# A minibinder at the strand edge of Prochlorococcus Ycf34

The starting design was a 71-residue minibinder that laid one strand and one helix against Ycf34 from Prochlorococcus. All structures and binding effects described here were computed, not measured.

Target sequence: MCICINCKWVDRCKTYHDVEKNHKVEHLTSYPDVNAKNPLIHVSLVEEKNGNVSIEWDVRSCSSFYEEIGRWSKIKPGIQVPA

Starting binder sequence: HKAEDYLREKAKGMSPMEFTDFLVSLLRAVRKHSGSSPLEATVDFNQYENGTPKIKMSDEFRKELEKYLNQ

Predicted complex (target, then binder):
Amino acid sequence: MCICINCKWVDRCKTYHDVEKNHKVEHLTSYPDVNAKNPLIHVSLVEEKNGNVSIEWDVRSCSSFYEEIGRWSKIKPGIQVPA
Amino acid sequence: HKAEDYLREKAKGMSPMEFTDFLVSLLRAVRKHSGSSPLEATVDFNQYENGTPKIKMSDEFRKELEKYLNQ
Repeated sequence: MCICINCKWVDRCKTYHDVEKNHKVEHLTSYPDVNAKNPLIHVSLVEEKNGNVSIEWDVRSCSSFYEEIGRWSKIKPGIQVPA
Repeated sequence: HKAEDYLREKAKGMSPMEFTDFLVSLLRAVRKHSGSSPLEATVDFNQYENGTPKIKMSDEFRKELEKYLNQ
């Protein structure tokens, strides 16, 4: 579970910007300016027997985390939160 | 050890994004020969402390990767 979607800094964070790039999703910003302290990025890769590869990118902890529940959804109302 | 050492050496020259793309390509390359069980891996990036992300592979991925590496 990625904590960044509920973080005050999600639309400014360089670490989350990298997560967006790795998930190949649209960036919330082109100019992130916040450096996260000590993010723990967990990546899970599963290749299914049907040939599909599932990728999960999670920031599981971060010293810069500042909880703002629903922050991502405030920025992108009506849009499904990326996995 | 051969599979783990191979991945650690590859990771030293790559960003988290590059290494993840490499792993996806590698999973696809090694599984096409026998696909009885899912191939799985997890990687923990902690800002590349000492250049060594923590990598875990499923047993099937380890076996297939060692075959791919010529044993």

The binder's first strand paired with a target strand, with Leu39, Ala41, Val43 and Phe45 making backbone hydrogen bonds to target Glu47, Leu45, Val43 and Ile41, respectively. Its second helix covered the adjoining hydrophobic surface: Thr20 met target Trp57, Val24 met target Val53 and Ile55, and Leu23 and Leu27 met target Leu45. Binder Arg31 formed a salt bridge with target Glu47.

Each mutant was compared with the parent sequence, meaning the best design at that point. Residues belong to the binder unless marked as the target's.

## The paired strand

The Glu40Lys+Asn46Ala mutant was predicted to bind better than the starting design and became the parent sequence. Lys40 kept the contact with target Val46, while Ala46 settled against target Leu40, whereas Asn46 had only grazed target Pro39. Hydrogen bonds appeared from Thr20 to target Trp57 and from Arg28 to the backbone of target Gly51, although Leu23 left target Leu45. Lysine may suit the nearby acidic target residues, and alanine a nonpolar neighbor, but their contributions were not separated.

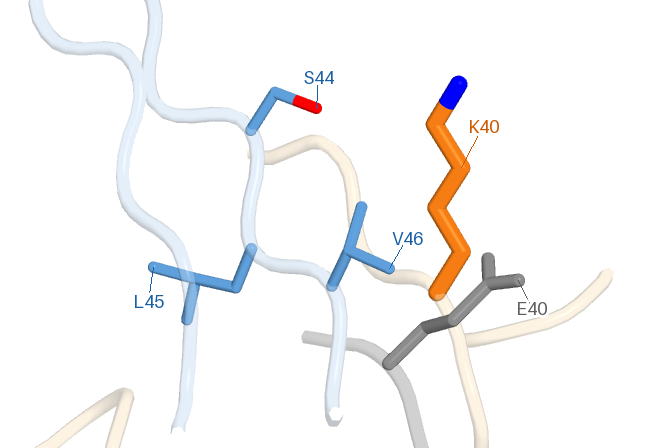
Glu40Lys beside target Ser44, Leu45 and Val46, with the old side chain in gray, the new one in orange and target residues in blue. In every panel, a dashed line is a polar contact in that particular model; the text goes by what most predictions agree on, which may be fewer bonds.

The computed effect of Leu39Glu+Lys40Arg+Lys54Met on binding was essentially null, and the parent sequence was kept. Glu39 preserved the backbone bond to target Glu47, Arg40 added a hydrogen bond to target Ser44, and Met54 reached target Leu40. These additional contacts brought no net advantage.

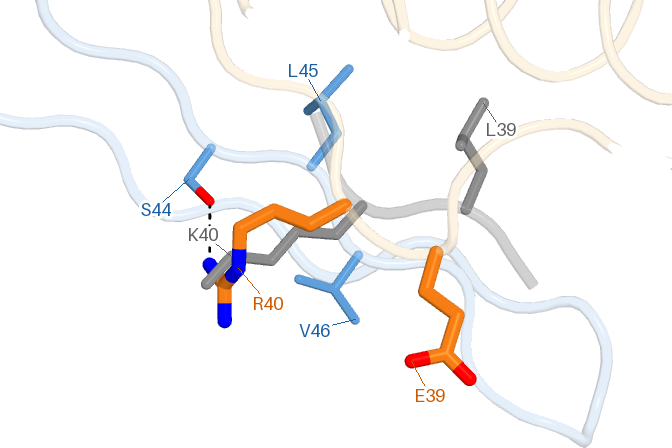
Lys40Arg and Leu39Glu with target Ser44, Leu45 and Val46.

Modeling suggested that, upon Lys40Phe+Ala41Ser+Thr42Phe, the binder lost affinity. Phe40 made only glancing contact where lysine had rested on target Val46, and position 42 traded target His42 for target Ser44. Ser41 retained its backbone bond, but that between Leu39 and target Glu47 disappeared, suggesting that the strand paired less well in this combination.

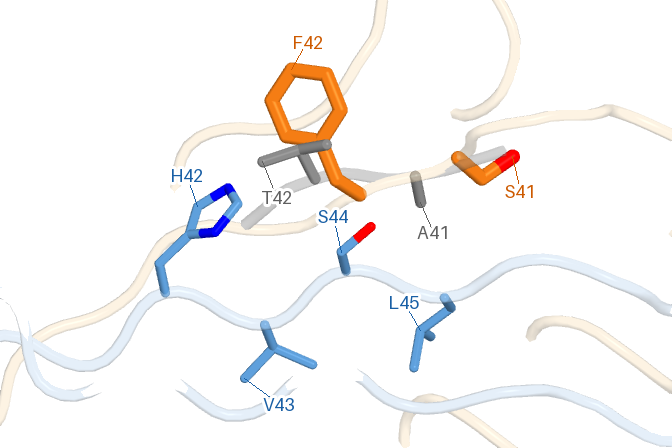
Thr42Phe and Ala41Ser with target His42, Val43, Ser44 and Leu45.

## The interface helix and the following loop

The Thr20Leu mutant performed far worse than the parent sequence in the predictions. Leucine still lay against target Trp57 and also reached target Ile55, but it could not make threonine's hydrogen bond to the tryptophan. A small hydroxyl-bearing side chain appeared to be worth more here than added hydrophobic surface.

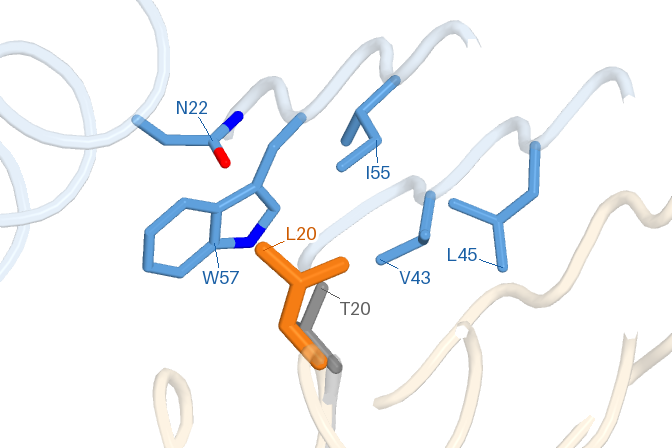
Thr20Leu with target Asn22, Val43, Leu45, Ile55 and Trp57.

Pro38Ser had a favorable effect on predicted binding and was carried forward. Both proline and serine merely brushed target Glu47, but Arg28 gained a salt bridge to that residue. Removing the rigid proline ring may have let the loop and the neighboring helix adjust to the target.

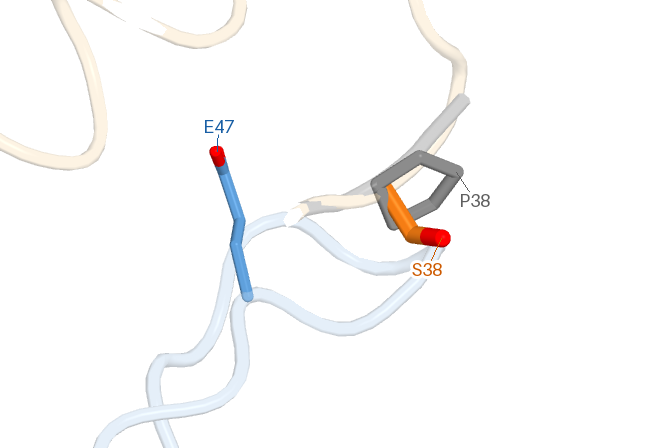
Pro38Ser with target Glu47.

## The strand and helix together

Upon Ala41Ile+Val43Ser, the binder lost much of its modeled affinity. Both backbone bonds survived, and Ile41 added side-chain contact with target Leu45. In the helix, however, Leu27 left target Glu47, and Arg28 lost its salt bridge to target Glu47 and its hydrogen bond to target Gly51. Extra bulk at 41, polarity at 43, or both may have disturbed the seating of the helix.

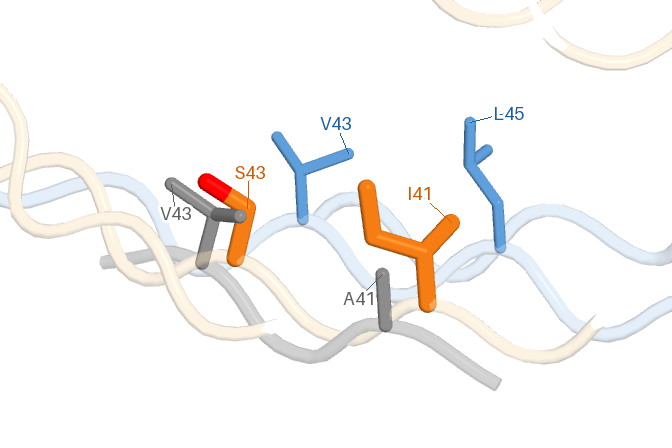
Ala41Ile and Val43Ser with target Val43 and Leu45.

The Leu27His+Asp44Tyr+Phe45Leu mutant was predicted to bind less well than the parent sequence. His27 retained contact with target Leu45 but not target Glu47. Tyr44 lay against target Leu40 and His42 without aspartate's hydrogen bond to the histidine, and Leu45 kept its backbone bond but lacked phenylalanine's packing against target Ile41 and Val43. Arg28 again lost its polar links, so several losses could have contributed.

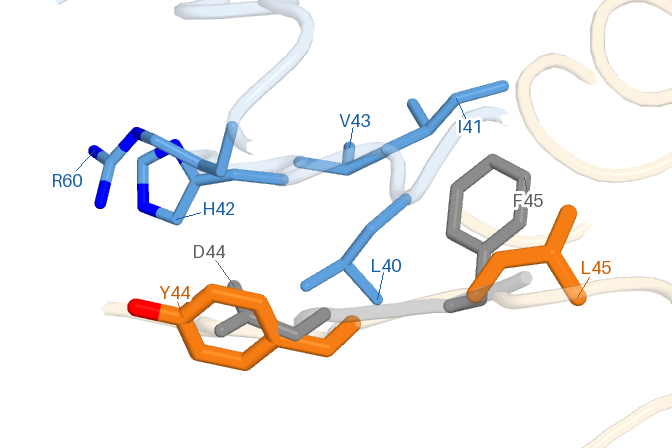
Asp44Tyr and Phe45Leu with target Leu40, Ile41, His42, Val43 and Arg60.

The computed effect of Pro16Ile+Leu39Trp was strongly unfavorable. Position 16 moved from target Trp57 to target Ile41, and nearby Thr20 lost its hydrogen bond to the tryptophan. Trp39 scarcely met the target and lacked the backbone bond to target Glu47. Helix and strand had thus both lost an attachment, and neither substitution could be singled out.

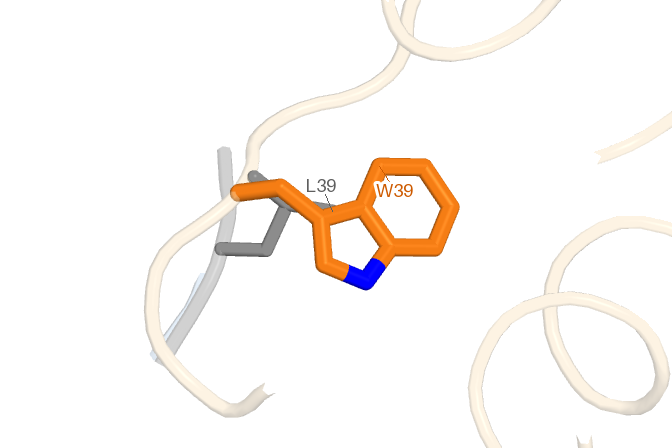
Leu39Trp, with no target residue close enough to be drawn.

## The helix outside the interface

Modeling indicated that the binder retained its affinity upon Glu60Lys, and the parent sequence was unchanged. Neither side chain at this third-helix position made lasting contact with the target, which probably explains why reversing the charge mattered little.

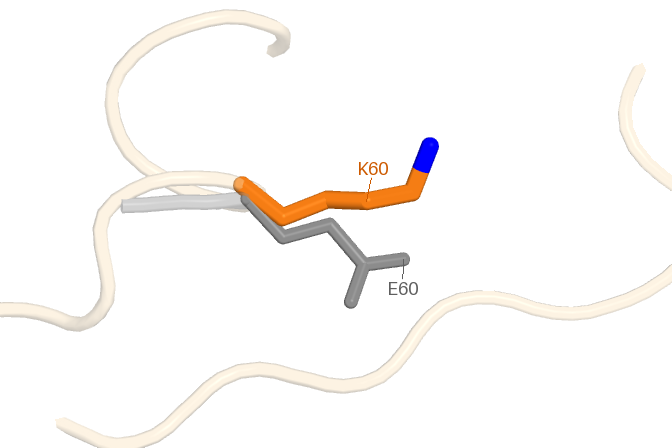
Glu60Lys, with no target residue near enough to be shown.

## The strand and its flanking contacts

The Lys40Glu+Thr42Asp+Ala46Asn mutant, which restored two starting residues and added an aspartate, was predicted to perform far worse than the parent sequence. The binder shifted on the target, with Glu40 and Asp42 both hydrogen bonding to target His42, and Asn46 to target Asn38 and Ser63. Pro16 left target Trp57, and Met17 left target Lys21 and Asn22. The new polar bonds apparently did not compensate for the displacement.

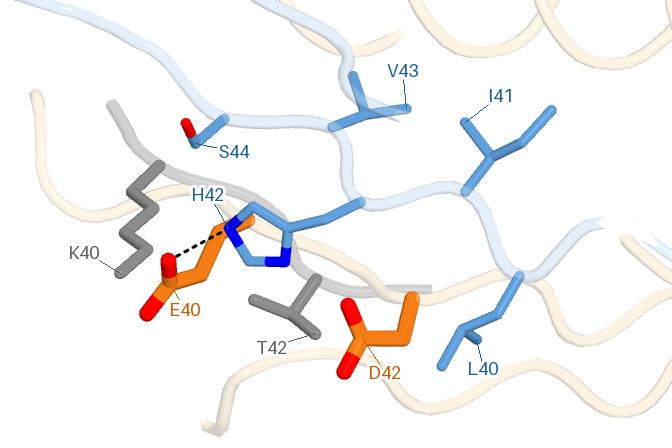
Lys40Glu and Thr42Asp with target Leu40 through Ser44, the old binder superimposed on the new pose.

Arg31Asn+Val43Trp had a strongly unfavorable effect on predicted binding. Asn31 offered target Glu47 a neutral hydrogen bond in place of a salt bridge. Trp43 kept its backbone bond and reached target Leu45, but the hydrogen bonds from Leu39 to target Glu47 and from Asp44 to target His42 were lost. Both the missing charge and crowding by the indole ring were plausible causes.

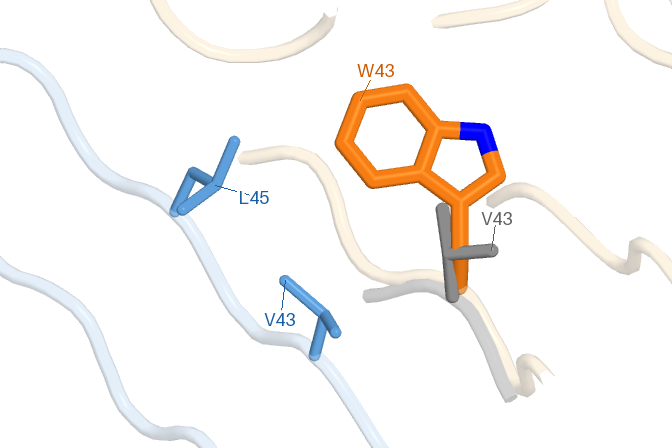
Val43Trp with target Val43 and Leu45.

Upon Arg31His+Phe45Val, modeled affinity fell sharply. His31 lay against target Leu45 and Val53 instead of pairing with target Glu47, while Val45 kept only its backbone bond to target Ile41. The binder again changed position and lost contacts made by Pro16 and Met17. The salt bridge and the aromatic ring may both have helped hold it in place.

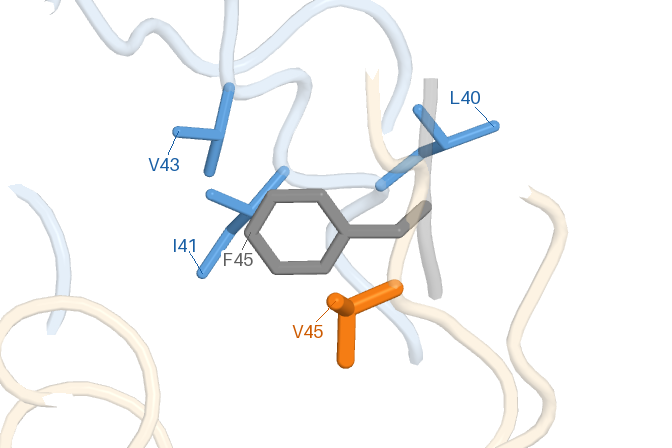
Phe45Val with target Leu40, Ile41 and Val43.

The Val43Ile+Lys54Glu+Glu66Asp mutant was predicted to perform on par with the parent sequence and was not adopted. Ile43 maintained the backbone bond to target Val43, Glu54 gave up lysine's contact with target Leu40, and position 66 remained without a lasting target partner. Arg28 lost its bond to target Gly51 while Arg31 gained contact with target Glu48, changes that were presumably minor or offsetting.

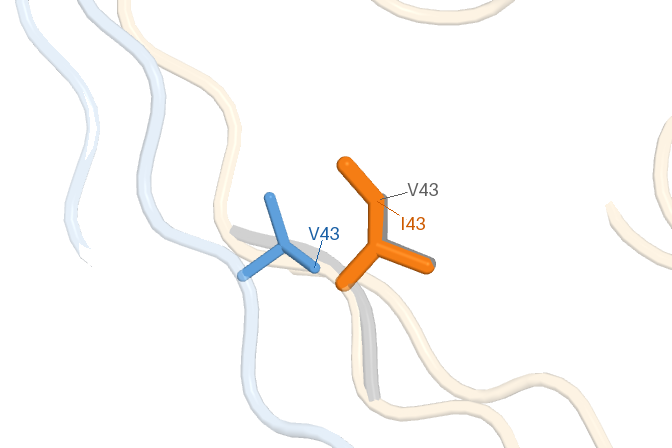
Val43Ile with target Val43.

The computed effect of Val43Ile+Gln47Leu+Glu60Lys was favorable, and all three substitutions entered the parent sequence. Ile43 kept the backbone bond, Leu47 lost glutamine's faint contact with target Asn38, and Lys60 had no lasting partner on the target. Elsewhere, Ser37 gained packing against target Lys49. The contacts at the substituted sites did not explain the improvement, and although only Gln47Leu was new, it was not tested alone.

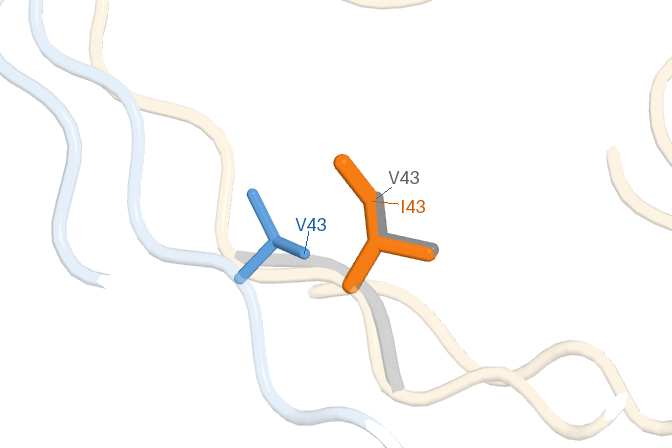
Val43Ile opposite target Val43.

Modeling suggested a large loss of affinity upon Pro16Ile+Lys40Gln+Ala41Leu. Ile16 still met target Trp57, Gln40 kept target Val46 and added a hydrogen bond to target Ser44, and Leu41 remained paired with target Leu45. Met17 lost target Trp57 and Ser37 lost its packing against target Lys49, modest changes for so large an effect. Isoleucine at 16 and a bulky residue at 41 had each appeared in an earlier unfavorable mutant.

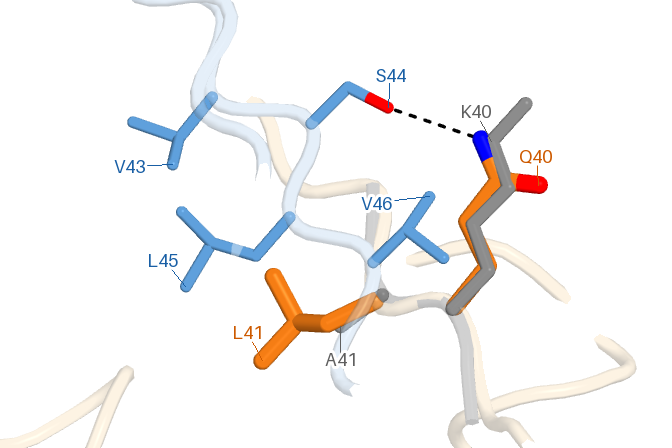
Lys40Gln and Ala41Leu with target Val43, Ser44, Leu45 and Val46.

## The hydrophobic surface around target Trp57

The Val24Ala+Phe45Ile mutant was predicted to bind far more weakly than the parent sequence. Ala24 still touched target Val53 but no longer reached target Leu45. Ile45 retained the backbone bond without the ring's contacts with target Ile41 and Val43, and Arg28 lost its salt bridge. The smaller side chains probably left this hydrophobic surface less well covered.

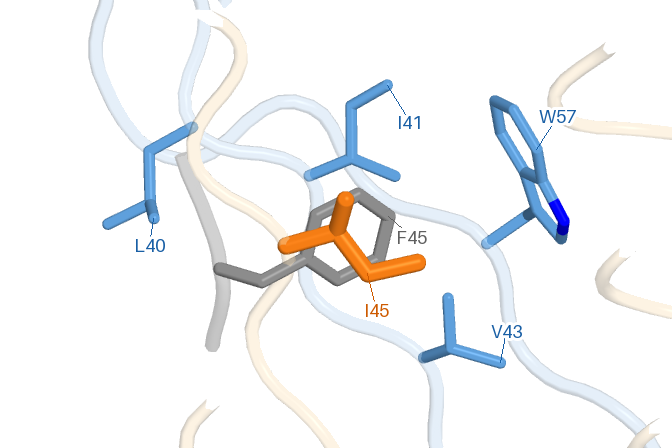
Phe45Ile with target Leu40, Ile41, Val43 and Trp57.

The effect of Thr20Tyr on computed binding was strongly unfavorable. Tyrosine spread across target Val43, Leu45, Ile55 and Trp57 but, despite its hydroxyl, did not reproduce the hydrogen bond to the tryptophan. Val24 also lost target Val53, and Arg28 its bond to target Gly51. As with leucine, broader packing seemed a poor exchange for a compact, well-placed hydrogen-bonding group.

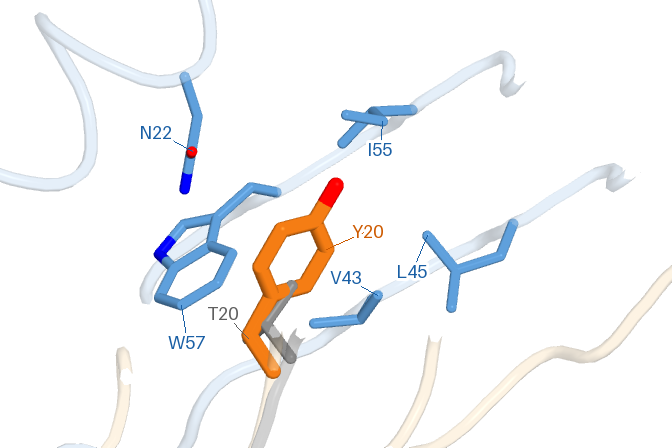
Thr20Tyr with target Asn22, Val43, Leu45, Ile55 and Trp57.

## The complete interface

The best design carried Pro38Ser+Glu40Lys+Val43Ile+Asn46Ala+Gln47Leu+Glu60Lys. It was predicted to bind far better than the starting design, and its interface was modeled with confidence.

Final binder sequence: HKAEDYLREKAKGMSPMEFTDFLVSLLRAVRKHSGSSSLKATIDFALYENGTPKIKMSDKFRKELEKYLNQ

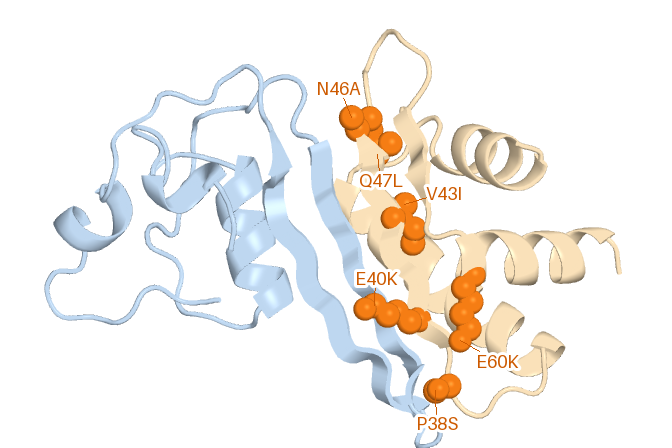
The final complex, with the target in pale blue, the binder in pale orange and side chains that differ from the start as orange spheres.

The predictions favored a binder strand paired through the backbone at positions 39, 41, 43 and 45, extended by Ser37 to target Lys49, with serine preferred to proline at 38. Along this strand, the better designs had lysine at 40, alanine at 41 and 46, valine or isoleucine at 43, Asp44 bonded to target His42, and Phe45 against target Ile41 and Val43. On the helix, they had Pro16, Met17 and a hydrogen-bonding Thr20 around target Trp57, nonpolar Val24 and Leu27 over target Leu45, and positively charged Arg28 and Arg31 at target Glu47.

The clearest change to avoid was a larger residue at 20 that gave up the hydrogen bond. On the less direct evidence of combined substitutions, the predictions also disfavored bulk at 41, tryptophan at 39 or 43, aliphatic replacements for Phe45, and replacement of Pro16, Arg31 or Thr42. Added contacts generally did not raise predicted affinity when they came at the expense of strand pairing or the polar bonds of the helix.